# Minibinder variants against a cupin

The binder covered a patch of its target, a cupin, made up of a tryptophan-bearing helical segment, the loops on either side and part of a neighbouring strand. All structures and outcomes described here are computed predictions, plausible but not verified by measurement.

Target sequence: MNLKSTDEFISAIRLVNNADGTSTFETGKIPTLKPMNTTAFWISNTTEEWEKKMHTAPRRQYVVTLKGNIRFKVSNGSTFDIQPGIILLAEDVEGEGHSWEIEEGEKWERLYIPIAGDAESFFIQDPE

Starting binder, 63 residues: RKLETMTFWFDGLTREQAIKWLKRQAKSLGISDEDLNELLKQVEELDFEAPEVQVTLERWVNQ

In silico complex, binder last:
């Protein structure tokens, strides 16, 4: 049986550190049909007020949004939005980190999927 | 006054990584030295092989 060849990608945004310790983000994509190992993952629909202040990701992870529109901010004040259909790849594990906000009364429903060890994320950055 | 809570999750981290993360974030998150010491005490008592690894800070704030 031949699988139908589709070069399908899912939109992604990567949070990452600059060499000087500030944070930034990169727009890009992650290919479908790639196996990705993880240890365990969990589902969340809660938010903490401290997350609205700058903080780093505790580990490399994917954050897959099921519901919500969340505005992230990085060191230089630049922002991007996360919503269903865009995978967040959080790799800003040191440095200044990020903050985020959501409209009052809105929910962010998401999966947190750790990336095991030094495993490949398969993120492909868009051309500048 | 109002009781506020902060919950931090450390699933998939080592105790040393959790300690480093907390210390690194404390200033930007507005966590006092006293509150940080309470969080670190909880981290020392956690079982990092358990299915749920988290600490919680409760504090009273002015409204």
């Amino acid at each position: 049986m031949n699988l139908k060849s589709t070069d399908e990608f899912i939109s992604a945004i990567r949070l990452v550190n600059n060499a000087d310790g500030t944070s930034t983000f990169e727009t890009g994509k992650i290919p479908t049909l790639k196996p990705m190992n993880t240890t365990a993952f969990w589902i969340s629909n809660t938010t903490e007020e401290w997350e609205k202040k700058m903080h780093t990701a505790p580990r490399r992870q994917y954050v897959v949004t099921l519901k919500g529109n969340i505005r992230f901010k990085v060191s230089n004040g630049s922002t991007f939005d996360i919503q269903p259909g865009i995978i967040l790849l959080a790799e800003d594990v040191e440095g200044e980190g990020h903050s985020w906000e959501i409209e009052e009364g809105e929910k962010w429903e998401r999966l947190y999927i750790p990336i095991a060890g030094d495993a490949e994320s398969f993120f492909i950055q868009d051309p500048e | 006054r109002k009781l506020e809570t902060m919950t931090f999750w450390f699933d998939g981290l080592t105790r040393e990584q959790a300690i480093k993360w907390l210390k690194r974030q404390a200033k930007s998150l507005g966590i006092s030295d006293e509150d940080l010491n309470e969080l670190l005490k909880q981290v020392e008592e956690l079982d990092f092989e358990a299915p749920e690894v988290q600490v919680t800070l409760e504090r009273w704030v002015n409204q």

At the start, binder residues M6 and F8 on the first strand and W21 and L29 on the first helix gathered around target W50. That helix also met the target loop from M54 to P58, while the strand made backbone hydrogen bonds to target E48, W50 and R59.

Every mutation below was made in the binder and compared with the baseline, the best design up to that trial.

## 1. W21Y

The predicted verdict on W21Y was an impaired binder. The helix tryptophan had rested against target W50 and P58 and hydrogen-bonded to target T56, including its backbone. With tyrosine, the binder could not be placed reliably. Tyrosine is also aromatic and can donate a hydrogen bond, but its smaller ring and differently placed donor probably could not serve the same partners. W21 was kept.

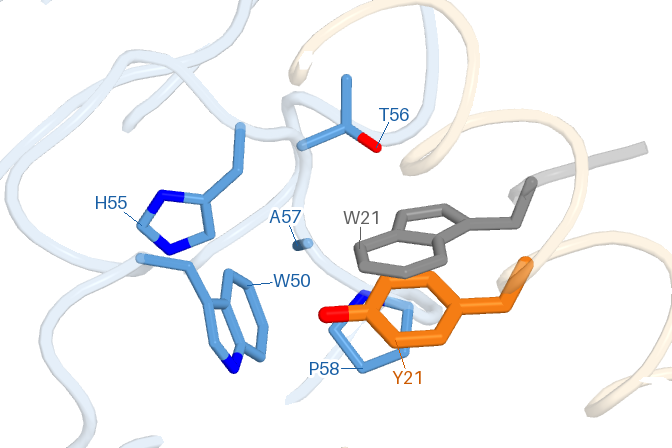
W21Y, with the old side chain in gray, the new one in orange and target W50, H55, T56, A57 and P58 in blue. Each close-up shows one of several predicted models, with close polar atoms joined by dashes; the text counts only contacts that most of the models share.

## 2. R24K

Swapping in R24K was predicted to leave an about equally good binder. On the first helix, arginine had only grazed target V93 and E94. Lysine formed a salt bridge with E94, and binder W21 gained contact with target H55. Surface salt bridges often repay little more than the cost of shedding water, which may explain the tie. The mutation was not carried forward.

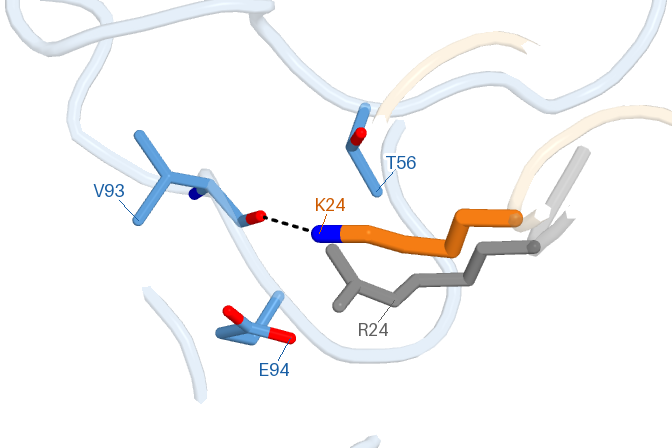
R24K beside target T56, V93 and E94.

## 3. W9N

The computed outcome of W9N was no real change in binding. This first-strand tryptophan had leaned on target E48, whereas asparagine found no lasting partner. The contact between ring and glutamate therefore seemed to contribute little. The baseline kept W9.

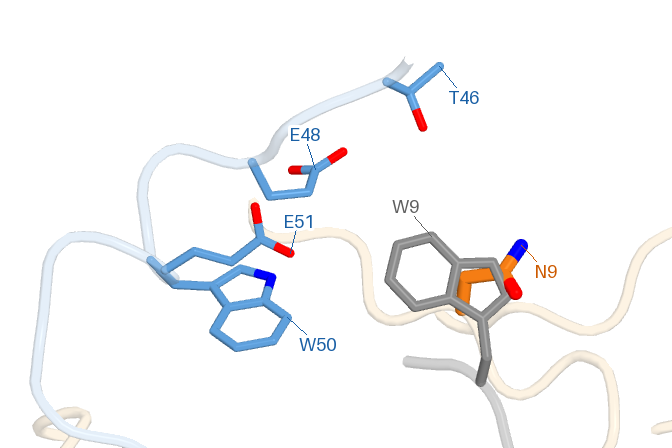
W9N with target T46, E48, W50 and E51.

## 4. F8W

Given F8W, binding was expected to diminish. Phenylalanine on the first strand had sat against target W50, and the tryptophan variant had no dependable bound arrangement. The larger ring system may have crowded the cluster around W50. F8 stayed.

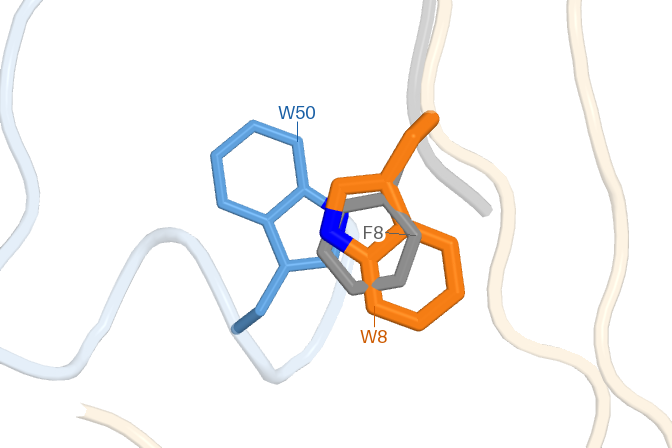
F8W next to target W50.

## 5. Q25N

Q25N was modelled as probably a better binder. Like glutamine, asparagine on the first helix lay against target H55 and hydrogen-bonded to target T56, backbone included. The gains were nearby: binder W21 now met H55, and binder R24 settled against T56. An amide shorter by one methylene may have let the helix sit more snugly on the loop. Q25N became the baseline.

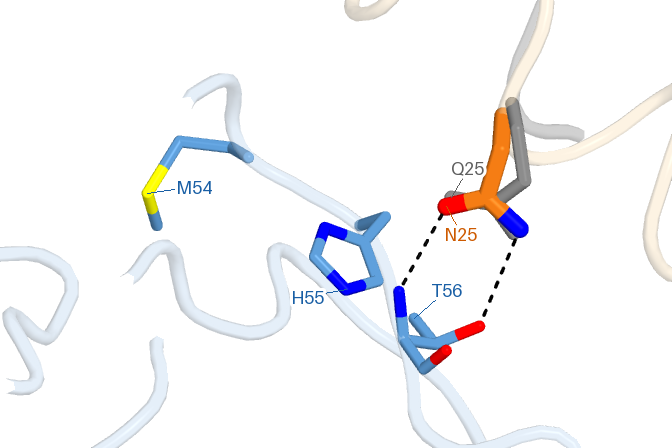
Q25N alongside target M54, H55 and T56.

## 6. T7K

For T7K, the predicted verdict was a severely impaired binder. Threonine on the first strand had made backbone hydrogen bonds to target E48 and W50, and with lysine no trustworthy complex emerged. Lysine has the same backbone groups, so the effect was probably indirect: β-branched threonine favors an extended strand and may have held those groups in line. T7 was retained.

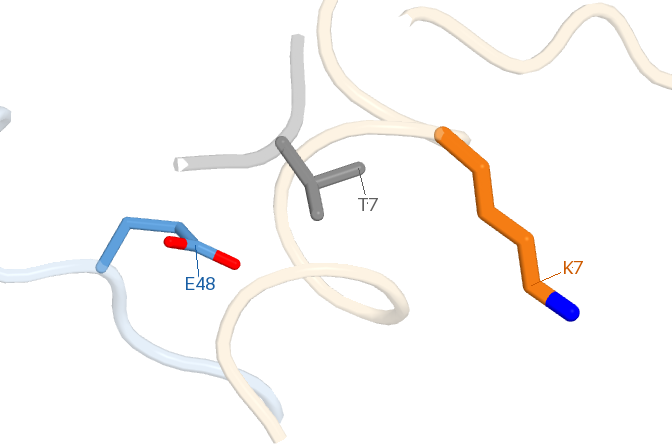
T7K near target E48, with the variant laid onto the baseline's pose.

## 7. D11R

Swapping in D11R gave what was predicted to be a stronger binder. Both residues at this first-strand position touched target W42 and made a backbone hydrogen bond to target R59, so the contacts did not explain the gain. One possibility is that arginine's long chain and flat, positive tip suit a tryptophan neighbour better than a carboxylate does. The baseline became D11R+Q25N.

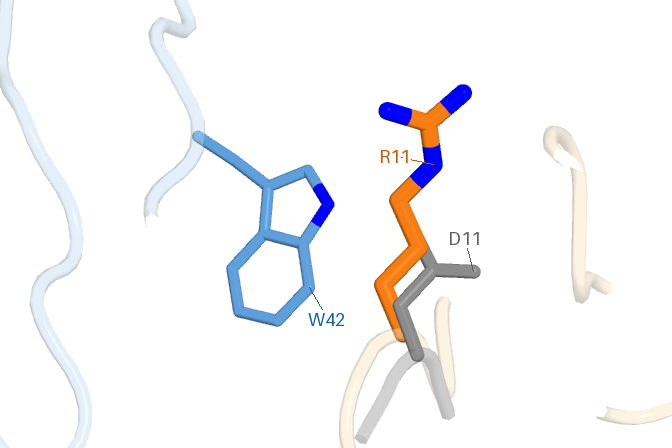
D11R beside target W42.

## 8. N25Q

The outcome of N25Q was a large predicted loss of binding. Restoring glutamine to the helix preserved the contact with target H55 and the hydrogen bonds to target T56, leaving no visible cause for the drop. The direction agreed with trial 5, suggesting that side-chain length mattered even when the partners were the same. N25 remained.

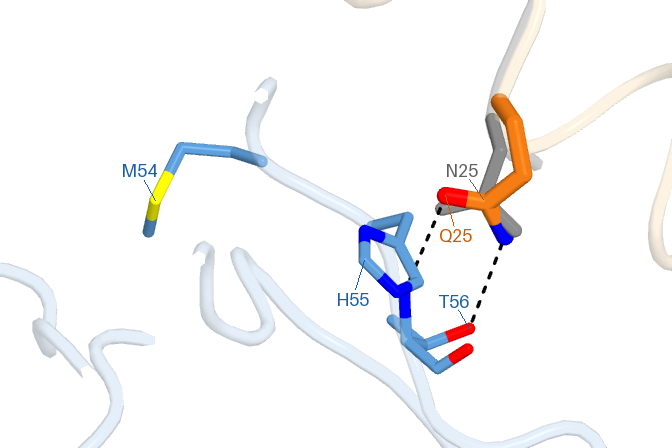
N25Q with target M54, H55 and T56.

## 9. M6Q

With M6Q, the model expected diminished binding. Methionine on the first strand had nestled against target W50, which glutamine scarcely reached. The two are similar in size, but a thioether pairs well with aromatic rings while an amide prefers water, and this probably loosened the contact. M6 was kept.

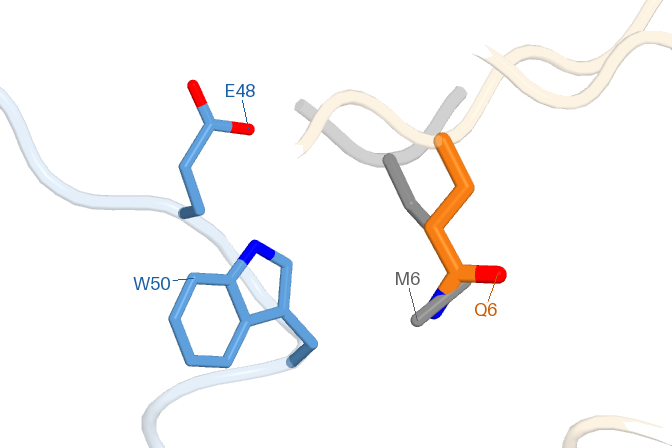
M6Q near target E48 and W50.

## 10. F8Y

F8Y was computed to be probably a worse binder. Tyrosine still met target W50 from the first strand, but neighbouring binder M6 lost its own contact with that ring. The added hydroxyl may have disturbed the close fit. Together with F8W, this suggested little tolerance for extra bulk or polarity, and the baseline kept F8.

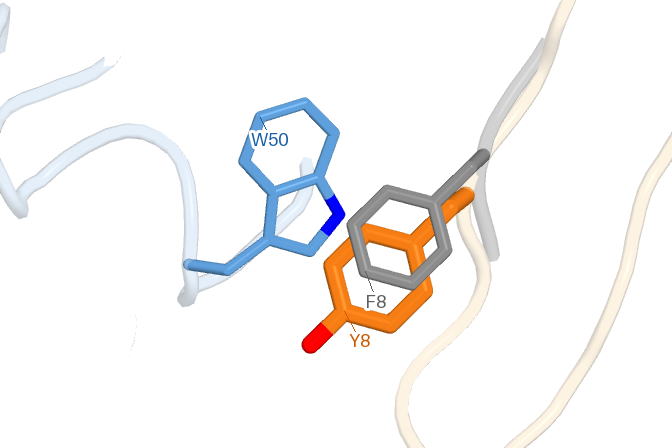
F8Y next to target W50.

## 11. E52I

The predicted verdict on E52I was an improved binder. Glutamate on the second strand had made no persistent contact, whereas isoleucine pressed against target W42. Binder P51 gained a backbone hydrogen bond to W42, and binder R11 gained a hydrogen bond to target S44 and contact with target Y112. A nonpolar, strand-favoring side chain probably gave W42 a better partner and helped seat this whole edge of the interface. The baseline became D11R+Q25N+E52I.

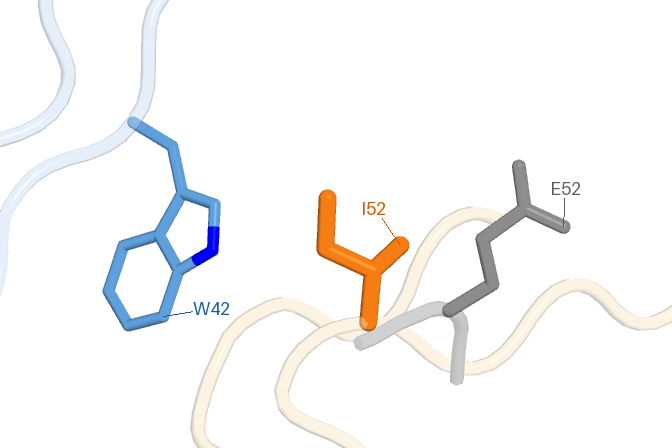
E52I beside target W42.

## 12. N25Q

Swapping N25Q into this baseline was predicted to leave a weaker binder. Glutamine again kept asparagine's interactions with target H55 and T56, but binder S28, one helical turn away, no longer rested on target M54. This fitted the idea that the longer side chain held the helix less closely to the loop. N25 stayed.

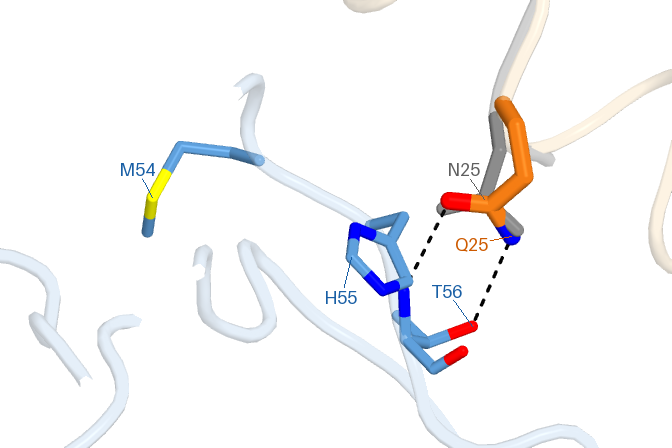
N25Q alongside target M54, H55 and T56.

## 13. W21V

The modelled outcome of W21V was a large loss of binding. In the baseline, this helix tryptophan spanned target W50, H55 and P58 while hydrogen-bonding to target T56. The valine variant could not be positioned with any certainty. Valine is far smaller and has no side-chain donor, so it presumably filled neither role. W21 was retained.

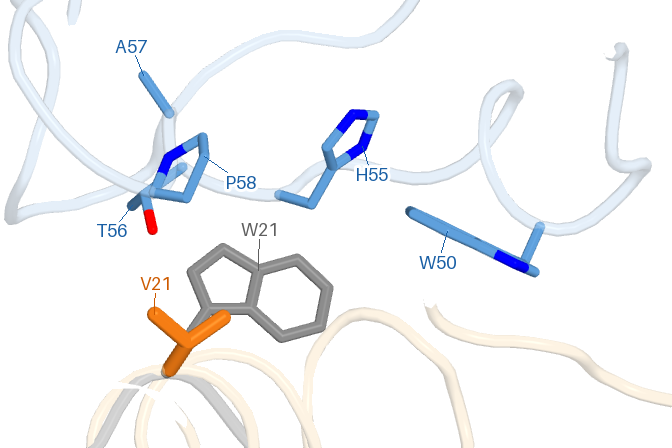
W21V laid onto the baseline's pose, with target W50, H55, T56, A57 and P58.

## 14. W21I

Given W21I, binding was expected to be greatly diminished. No reliable bound structure showed what became of the tryptophan's contacts with target W50, H55, T56 and P58. Taken with the valine and tyrosine variants, the result suggested that neither hydrophobicity nor aromaticity alone sufficed, and that the site favored the breadth and NH group of an indole. The baseline was unchanged.

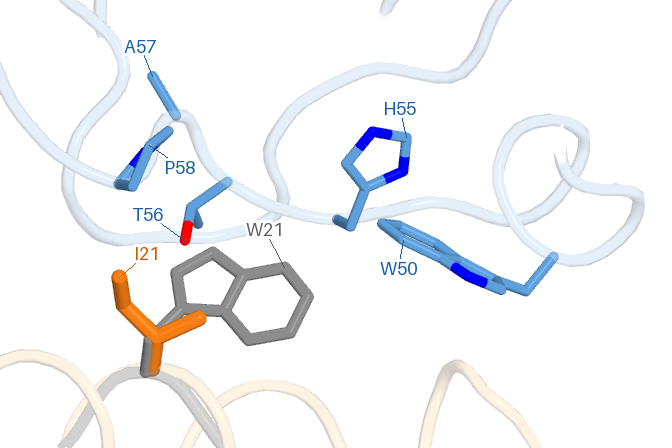
W21I laid onto the baseline's pose, near target W50, H55, T56, A57 and P58.

## 15. G12W

G12W was modelled as probably a worse binder. Glycine, in the loop after the first strand, had only brushed target W42 and R59. Tryptophan lay against target A40 and W42 and made a backbone hydrogen bond to R59, while binder W9 gained a hydrogen bond to target E48.

However, binder T7 lost its backbone bond to E48, and binder R11 lost its hold on target S44 and Y112. Accommodating a bulky residue in place of flexible glycine may have shifted the strand, costing more than the new contacts returned. G12 remained.

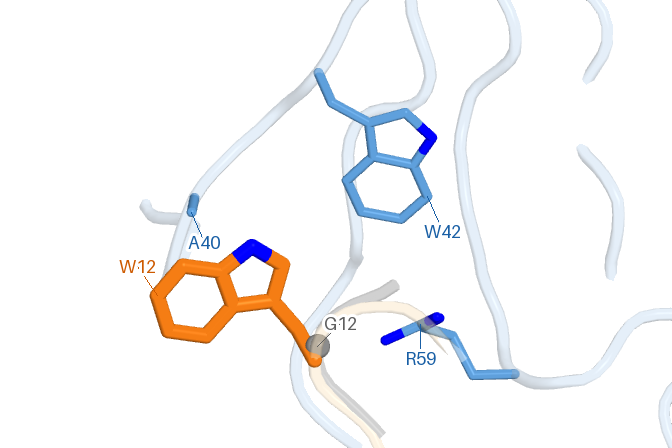
G12W with target A40, W42 and R59.

## 16. L29W

For L29W, the predicted verdict was a severely impaired binder. Leucine on the first helix had fitted against target W50 and K53. Tryptophan still touched W50, added a hydrogen bond to its backbone and met target H55 instead of K53.

Elsewhere, binder W21 lost contact with H55, binder T7 lost its backbone bond to target E48, and binder R11 lost its hydrogen bond to target S44. The larger ring probably acted as a wedge, unsettling distant parts of the interface. L29 was kept.

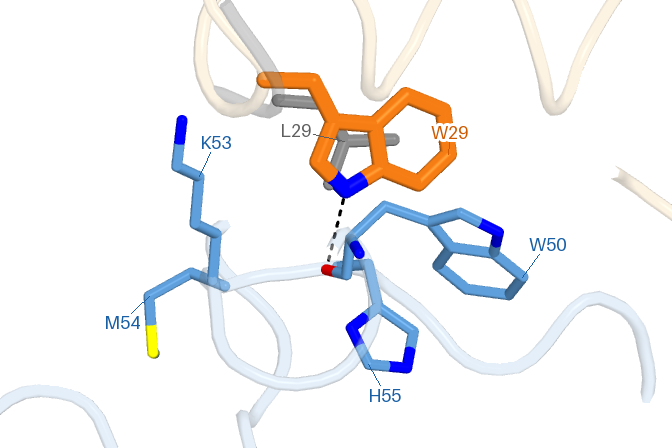
L29W among target W50, K53, M54 and H55.

## The best design

The best design overall was D11R+Q25N+E52I. It was predicted to bind far better than the start, and its interface was modelled with confidence.

Final sequence: RKLETMTFWFRGLTREQAIKWLKRNAKSLGISDEDLNELLKQVEELDFEAPIVQVTLERWVNQ

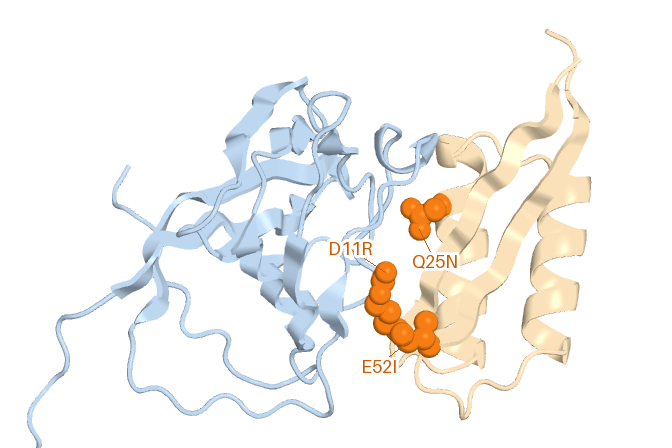
The final complex, with the target in pale blue, the binder in pale orange and the side chains of D11R+Q25N+E52I as orange spheres.

## What this target wants from a binder

Around target W50, the predictions favored a close-fitting nonpolar cluster of binder M6, F8, W21 and L29, with threonine at binder position 7 supporting the strand's backbone hydrogen bonds. Along the target loop from M54 to P58, they favored tryptophan at binder position 21 and the short amide of asparagine at 25. At target W42, they favored arginine at binder position 11 and isoleucine at 52 over the original acidic residues. Binder positions 9 and 24 each tolerated the one substitution tried.

The predictions argued against shrinking binder W21, lengthening N25, putting a polar amide at position 6 or lysine at 7, and adding bulk at 8, 12 or 29. Mutations that improved predicted binding preserved the existing contacts, while those that traded them for new ones fared worse.